User: The target is molybdopterin adenylyltransferase from Betaproteobacteria: MTTPTPNQANAQANAQANEQAPKQANEHAQRQPRKHPDEIVIGLVSISDRAATGVYEDKGIPALQEWLGAALSSPWQVVTRLIQDDAPTISATLIELVDEVGCDLVLTTGGTGPARRDVTPEATLAVATKDMPGFGEQMRQISLNFVPTAILSRQVAVIRETAAHAALIINLPGQPKSIKETLEGLREADPGGTVKVPGIFAAVPYCIDLIGGPYVETNAEVVKAFRPKSAQRAPRPA

The starting binder is a nanobody: EVQLVESGGGLVQAGGSLRLSCVASGITLSGRVVAWYRQPPGNERDWVATIYKELLFYADSVKGRFTVSRDNAKNTLYLQMNSLEPEDTATYYCWDVRDNIWGQGTLVTVSS

The predicted pose of the binder on its target:
Amino acid sequence: MTTPTPNQANAQANAQANEQAPKQANEHAQRQPRKHPDEIVIGLVSISDRAATGVYEDKGIPALQEWLGAALSSPWQVVTRLIQDDAPTISATLIELVDEVGCDLVLTTGGTGPARRDVTPEATLAVATKDMPGFGEQMRQISLNFVPTAILSRQVAVIRETAAHAALIINLPGQPKSIKETLEGLREADPGGTVKVPGIFAAVPYCIDLIGGPYVETNAEVVKAFRPKSAQRAPRPA
Amino acid sequence: EVQLVESGGGLVQAGGSLRLSCVASGITLSGRVVAWYRQPPGNERDWVATIYKELLFYADSVKGRFTVSRDNAKNTLYLQMNSLEPEDTATYYCWDVRDNIWGQGTLVTVSS
Repeated sequence: MTTPTPNQANAQANAQANEQAPKQANEHAQRQPRKHPDEIVIGLVSISDRAATGVYEDKGIPALQEWLGAALSSPWQVVTRLIQDDAPTISATLIELVDEVGCDLVLTTGGTGPARRDVTPEATLAVATKDMPGFGEQMRQISLNFVPTAILSRQVAVIRETAAHAALIINLPGQPKSIKETLEGLREADPGGTVKVPGIFAAVPYCIDLIGGPYVETNAEVVKAFRPKSAQRAPRPA
Repeated sequence: EVQLVESGGGLVQAGGSLRLSCVASGITLSGRVVAWYRQPPGNERDWVATIYKELLFYADSVKGRFTVSRDNAKNTLYLQMNSLEPEDTATYYCWDVRDNIWGQGTLVTVSS
């Protein structure tokens, strides 16, 4: 890493969470070593009052883990959190996963509707250094193929960048079946399963490249990641 | 084996103060996201405060009256509650967000 991005310029973009972000970099816990240079560390956060208090079994994280196991062909590991729908708790959790744990990608489920306790987008924006509006736009376009109320969804995606690290954070739909559709996109029934509407995960590996993360590869039968030719490289040996 | 144990609850008159403690065993609280929640009788749990390192967050209903602090040497989280009102009556819970561990709770009753 020869040209790190200064954290100070980006820390001024957001209000409460950035002002209160930890400043003790050399006293932070050492990041977990990577078993492989291409290994992506993924945070999975399920945001649900009922699941976090034990009233209801969370199905979001298991669905995400299953999908990732099918979709990723490069090395990966996950860190999970199950939390309540409170904006400061959500923001603090995202900061911990990016700044301390070193996640390259954080995927959240829950809290993206218009209800009073649906605060995930606001909590996510509060910790961002860059807004990534195209992800939310594409997620809503995918959902509009199924229901007109997709416009009520407020999912966002952001980059959180520190002096040492950067991560992509994406709010996913709360329903497990919608998670797969959002990530993979929609295909024509015939012929050959042509992609009708691209899923957002097609753009995720290249986004991770651009922010300095590992080179993520996917199983094209699940989701074909896109890179321009200039960004493609020979795979490393297994 | 991992436990969070709250204490310090009791009966207090409106306008009074109490300090709650949450002692952790089997995990180290420093560097973790930890929160206080409360459950009024017959109601759902409400968020009270969250602490992560130097970051402190409070619910609007308790700002200026409640203060969260941490003693890392004792592996203990505190909630100082001042200017208590009858609406503060609840069972108070400490919550380790990372591992989703809740304490048993401690009852606070504020009489008018």

Where is the site?

Advisor: It centres on the target's strand T80 to I83, loop residues Q84 and D86, and a helical face from P88 to E100. Every structure and change in binding here is predicted rather than measured. Nanobody numbering is sequential, and each candidate is compared with the template, the best design so far.

User: Do Y52R and R98T together make the binder less effective?

Advisor: Yes, predicted binding falls. In CDR2, Y52 rests against target I95 and E96; R52, in a different pose, meets target E57 and hydrogen-bonds to the backbone of G54. In CDR3, T98 loses R98's contact with target R81. Neither replacement can be blamed alone.

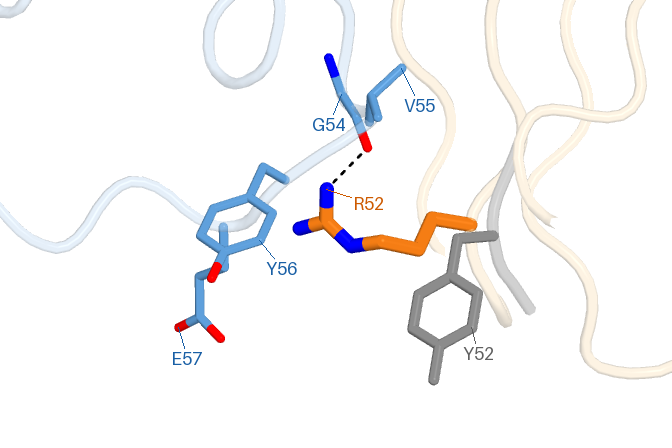
Y52R is shown near target G54 and E57, with the old side chain gray, the new orange and the target blue. Here and below, any dashes link polar atoms that lie close in one sampled model; only those that persist from model to model count as bonds in the text.

User: Assess whether K53V damages binding.

Advisor: It does; modelled binding suffers. CDR2's K53 forms a salt bridge with target E100, whereas valine only grazes target Q24 in a shifted pose. Losing the charge pair is the likely cost.

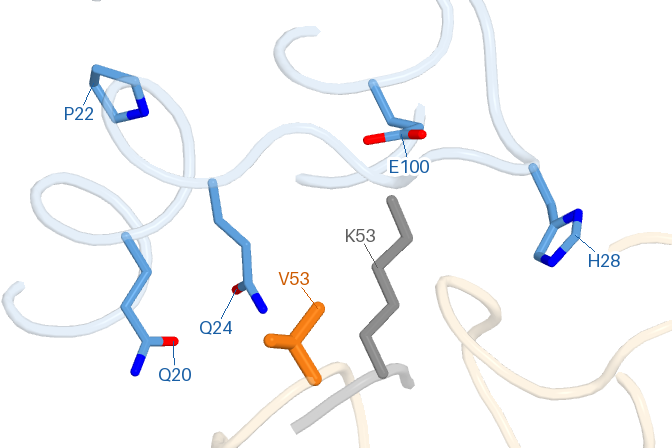
K53V is shown with target Q24 and E100.

User: Should N100Y go into affinity maturation?

Advisor: No; it is predicted to undermine binding severely. CDR3's N100 lightly touches target A52 and L82, and with tyrosine the binder cannot be placed reliably. The ring may be too bulky there.

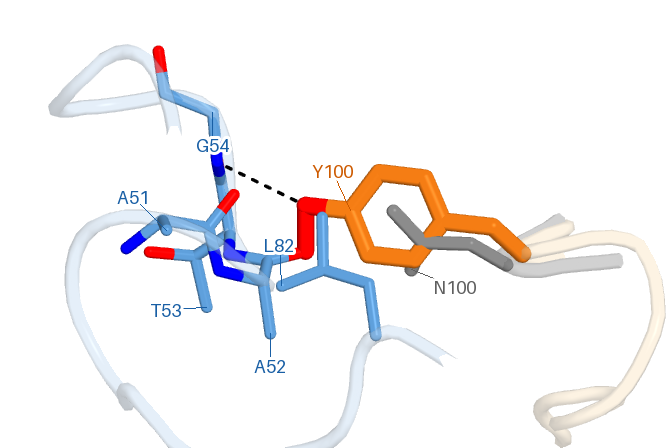
N100Y is shown with target A52 and L82.

User: What is the expected outcome of T50Y with L55N?

Advisor: Binding is likely much impaired. In the template's CDR2, T50 hydrogen-bonds to target T89, and L55 lies against target Q20 and A21. The candidate has no dependable pose, so contacts cannot show which replacement matters.

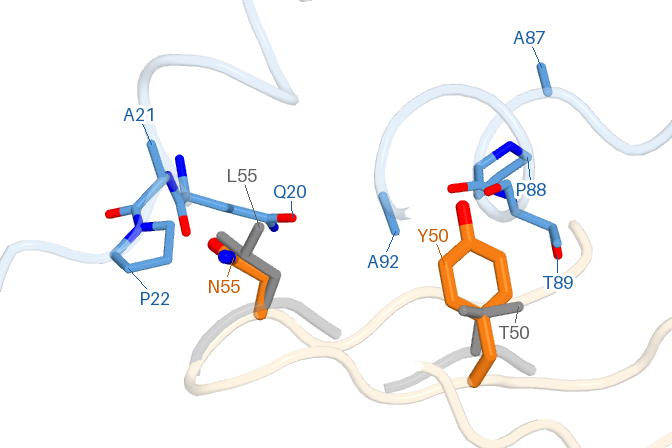
T50Y and L55N are shown with target Q20, A21 and T89.

User: Does V97I make the binder less effective?

Advisor: Yes, by prediction. CDR3's V97 brushes target R81, I83, T89 and T93. Isoleucine adds just one carbon yet leaves the pose uncertain, which may indicate limited room.

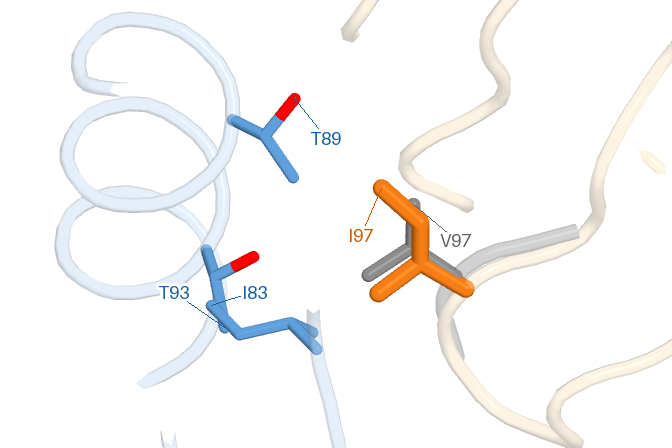
V97I is shown with target I83, T89 and T93.

User: Assess whether G31N with F57W damages binding.

Advisor: It doesn't; predicted binding improves greatly, and this becomes the template. CDR2's F57 contacts target P88, while W57, in a shifted pose, also reaches target P4 and A92, plausibly burying more nonpolar surface. In CDR1, G31 skims target E96, and N31 also skims target P22 and E100. This candidate alone cannot divide the credit.

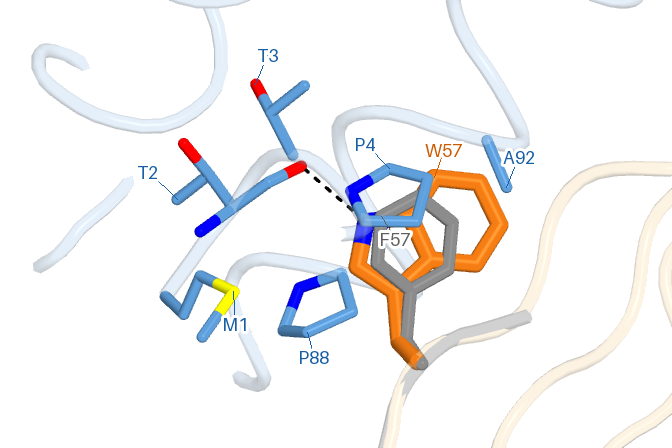
F57W is shown with target P4, P88 and A92.

User: Should R98N go into affinity maturation?

Advisor: Yes; it is predicted to boost binding, and it joins the template. R98 puts a positive charge beside target R81. Asparagine keeps that contact without the repulsion and hydrogen-bonds to target E96, both probably helpful. As the pose adjusts, binder W102 gains a hydrogen bond to the backbone of target A52.

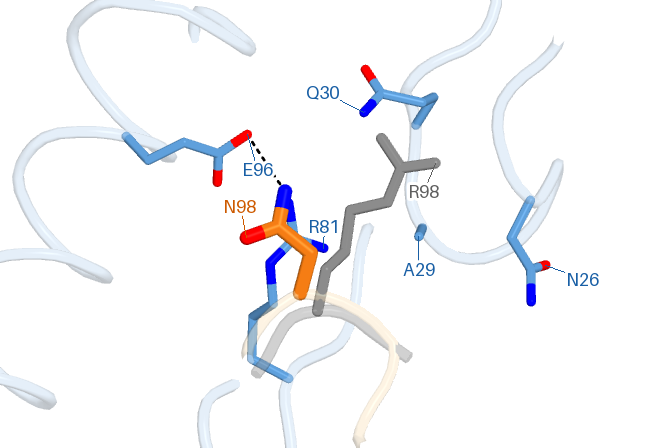
R98N is shown with target R81 and E96.

User: Report the expected outcome of L55V with D99E.

Advisor: Binding is likely far weaker than the template's. Binder L55 now only grazes target I95, and valine has no lasting contact. CDR3 position 99 has none with either side chain. The pose moves, but these contacts don't explain so large a loss.

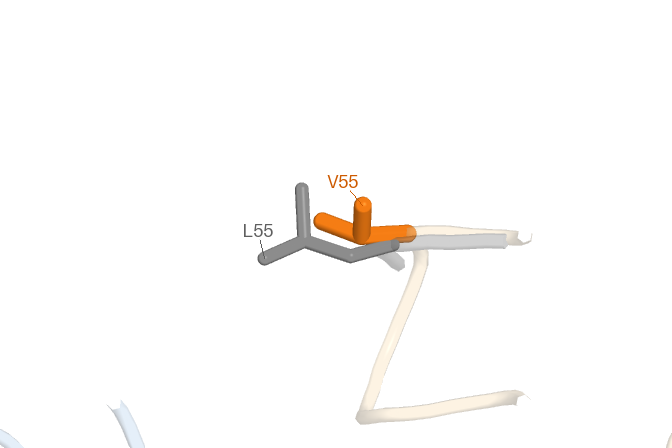
L55V is shown with no target residue close enough to draw.

User: Does E54D make the binder less effective?

Advisor: No; it is predicted to be about equally effective, so the template stays. CDR2's E54 has no stable partner. The shorter aspartate meets target P22 and Q24 in a shifted pose, while binder W102 loses its hydrogen bond to target A52, perhaps offsetting any gain.

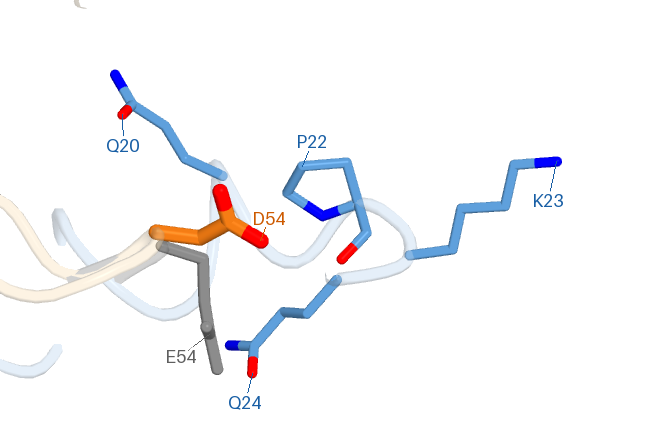
E54D is shown with target P22 and Q24.

User: Assess whether W57F damages binding.

Advisor: It does; computed binding suffers. Restoring phenylalanine shifts the pose, keeping target P88 but losing A92. With binder N31 still present, this shows that tryptophan itself contributes, probably through its broader ring.

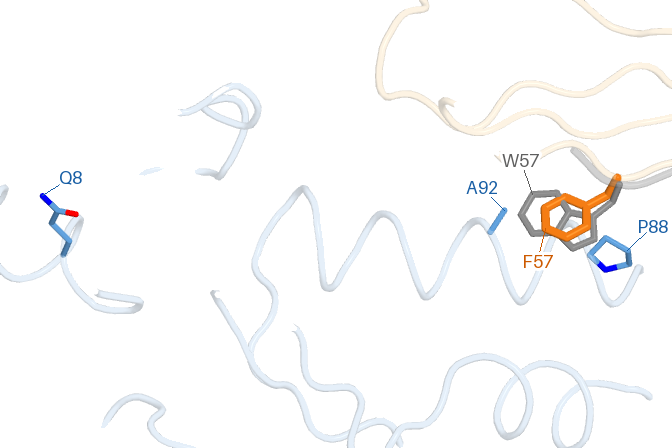
W57F is shown with target P88 and A92.

User: Should T50I go into affinity maturation?

Advisor: Yes; predicted binding strengthens, and it enters the template. Threonine's hydrogen bond to target T89 gives way to packing against P88 and T89, suggesting that this patch suits a nonpolar side chain. In the shifted pose, binder L55 settles against target I95, binder V97 loses its packing with target T89, and binder D46 approaches the like-charged target D86.

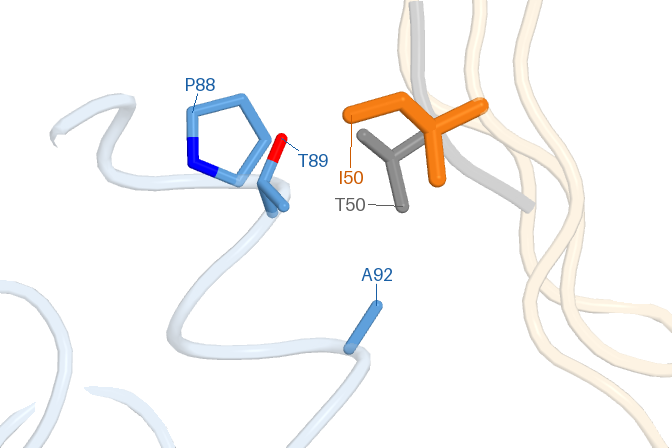
T50I is shown with target P88, T89 and A92.

User: What is expected of E54D on this template?

Advisor: Binding is likely comparable, and E54 stays. The pose shifts, but neither acidic side chain holds a contact with the target, which fits the lack of effect.

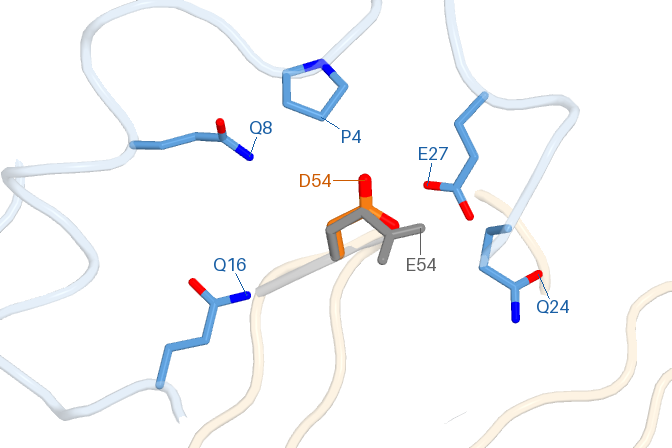
E54D is shown with target Q16, Q24 and E27.

User: Do Y52N and Y58T together make the binder less effective?

Advisor: Yes, far less in the prediction, and no reliable pose emerges. Y52N removes the ring lying against target I95 and E96, whereas CDR2's Y58 has no persistent target contact. That makes position 52 the likelier cause, though Y58 could support the binder's own structure.

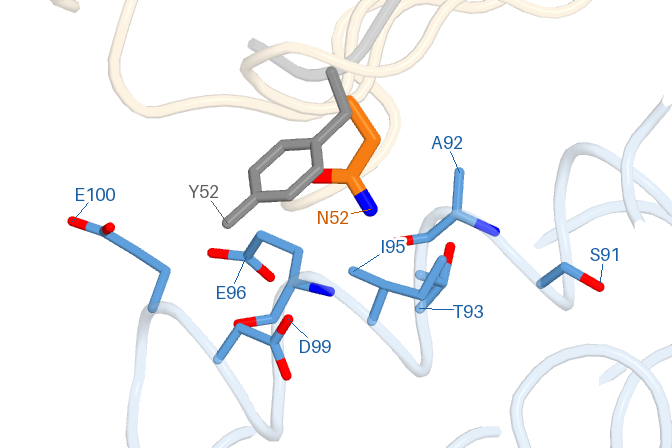
Y52N is shown with target I95 and E96.

User: Assess whether N98K damages binding.

Advisor: It does; modelled binding weakens. Lysine still contacts target R81, but brings positive charge back beside it and loses the hydrogen bond to target E96. This supports the idea that like charges are costly here.

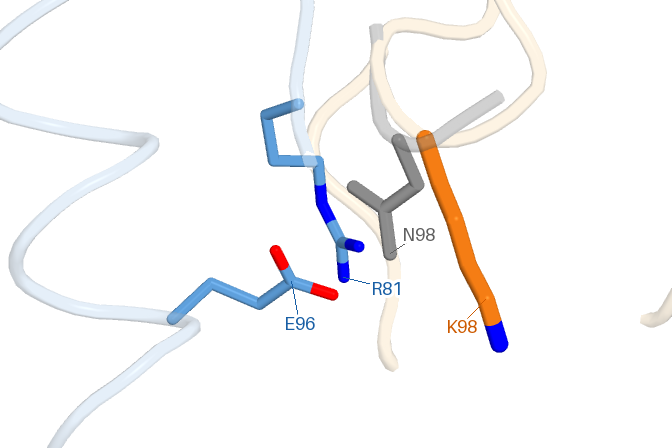
N98K is shown with target R81 and E96.

User: Should Y52W go into affinity maturation?

Advisor: No; it is expected to undermine binding. Tryptophan meets target I95 and E96 as tyrosine does, but the pose shifts and binder N31 loses its packing against target E100. The larger ring may disturb the neighbouring fit.

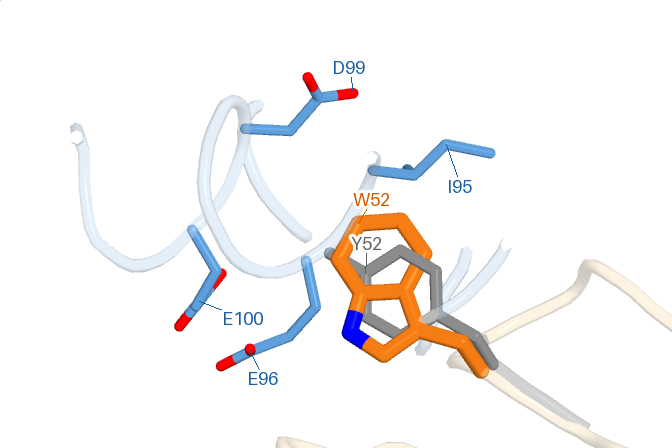
Y52W is shown with target I95, E96 and E100.

User: Report the expected outcome of L55M.

Advisor: Binding is likely comparable, so the template keeps leucine. Both nonpolar side chains lie against target I95. The pose moves and binder N31 loses its packing against target E100, with no evident net cost.

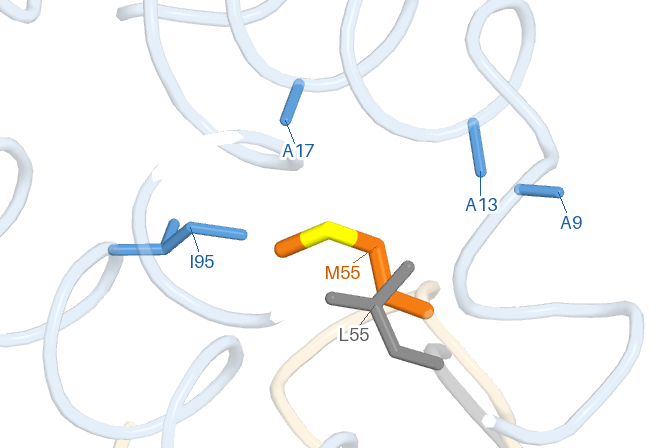
L55M is shown with target A13, A17 and I95.

User: Which design is best overall?

Advisor: The one carrying G31N, T50I, F57W and R98N. It is predicted to bind far better than the start, with a confidently modelled interface: EVQLVESGGGLVQAGGSLRLSCVASGITLSNRVVAWYRQPPGNERDWVAIIYKELLWYADSVKGRFTVSRDNAKNTLYLQMNSLEPEDTATYYCWDVNDNIWGQGTLVTVSS

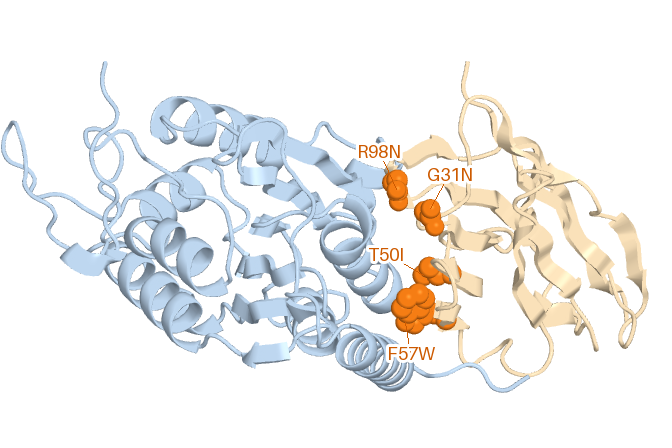
The final complex shows the target in pale blue, the binder in pale orange and the replaced side chains as orange spheres.

User: What does this target want from a binder?

Advisor: The predictions favor nonpolar and aromatic side chains along the target's helix: binder I50 against P88 and T89, W57 across P88 and A92, Y52 against I95 and E96, and leucine or methionine at 55 beside I95. They also favor respecting its charges, with binder K53 opposite target E100 and a neutral hydrogen-bonding residue, N98, between target R81 and E96.

Binder V33, Y37, W47 and W95 also carry the modelled interface, with Y37 hydrogen-bonding to target D86 and T89, though no candidate tests them. Binder position 54 accepts either acidic residue.

On the binder, the predictions argue against positive charge at 98, losing the salt bridge at 53, and a smaller ring at 57. Extra bulk helps only in the right place: tryptophan is favored at 57 but not at 52, and V97 and N100 fare better than their larger replacements.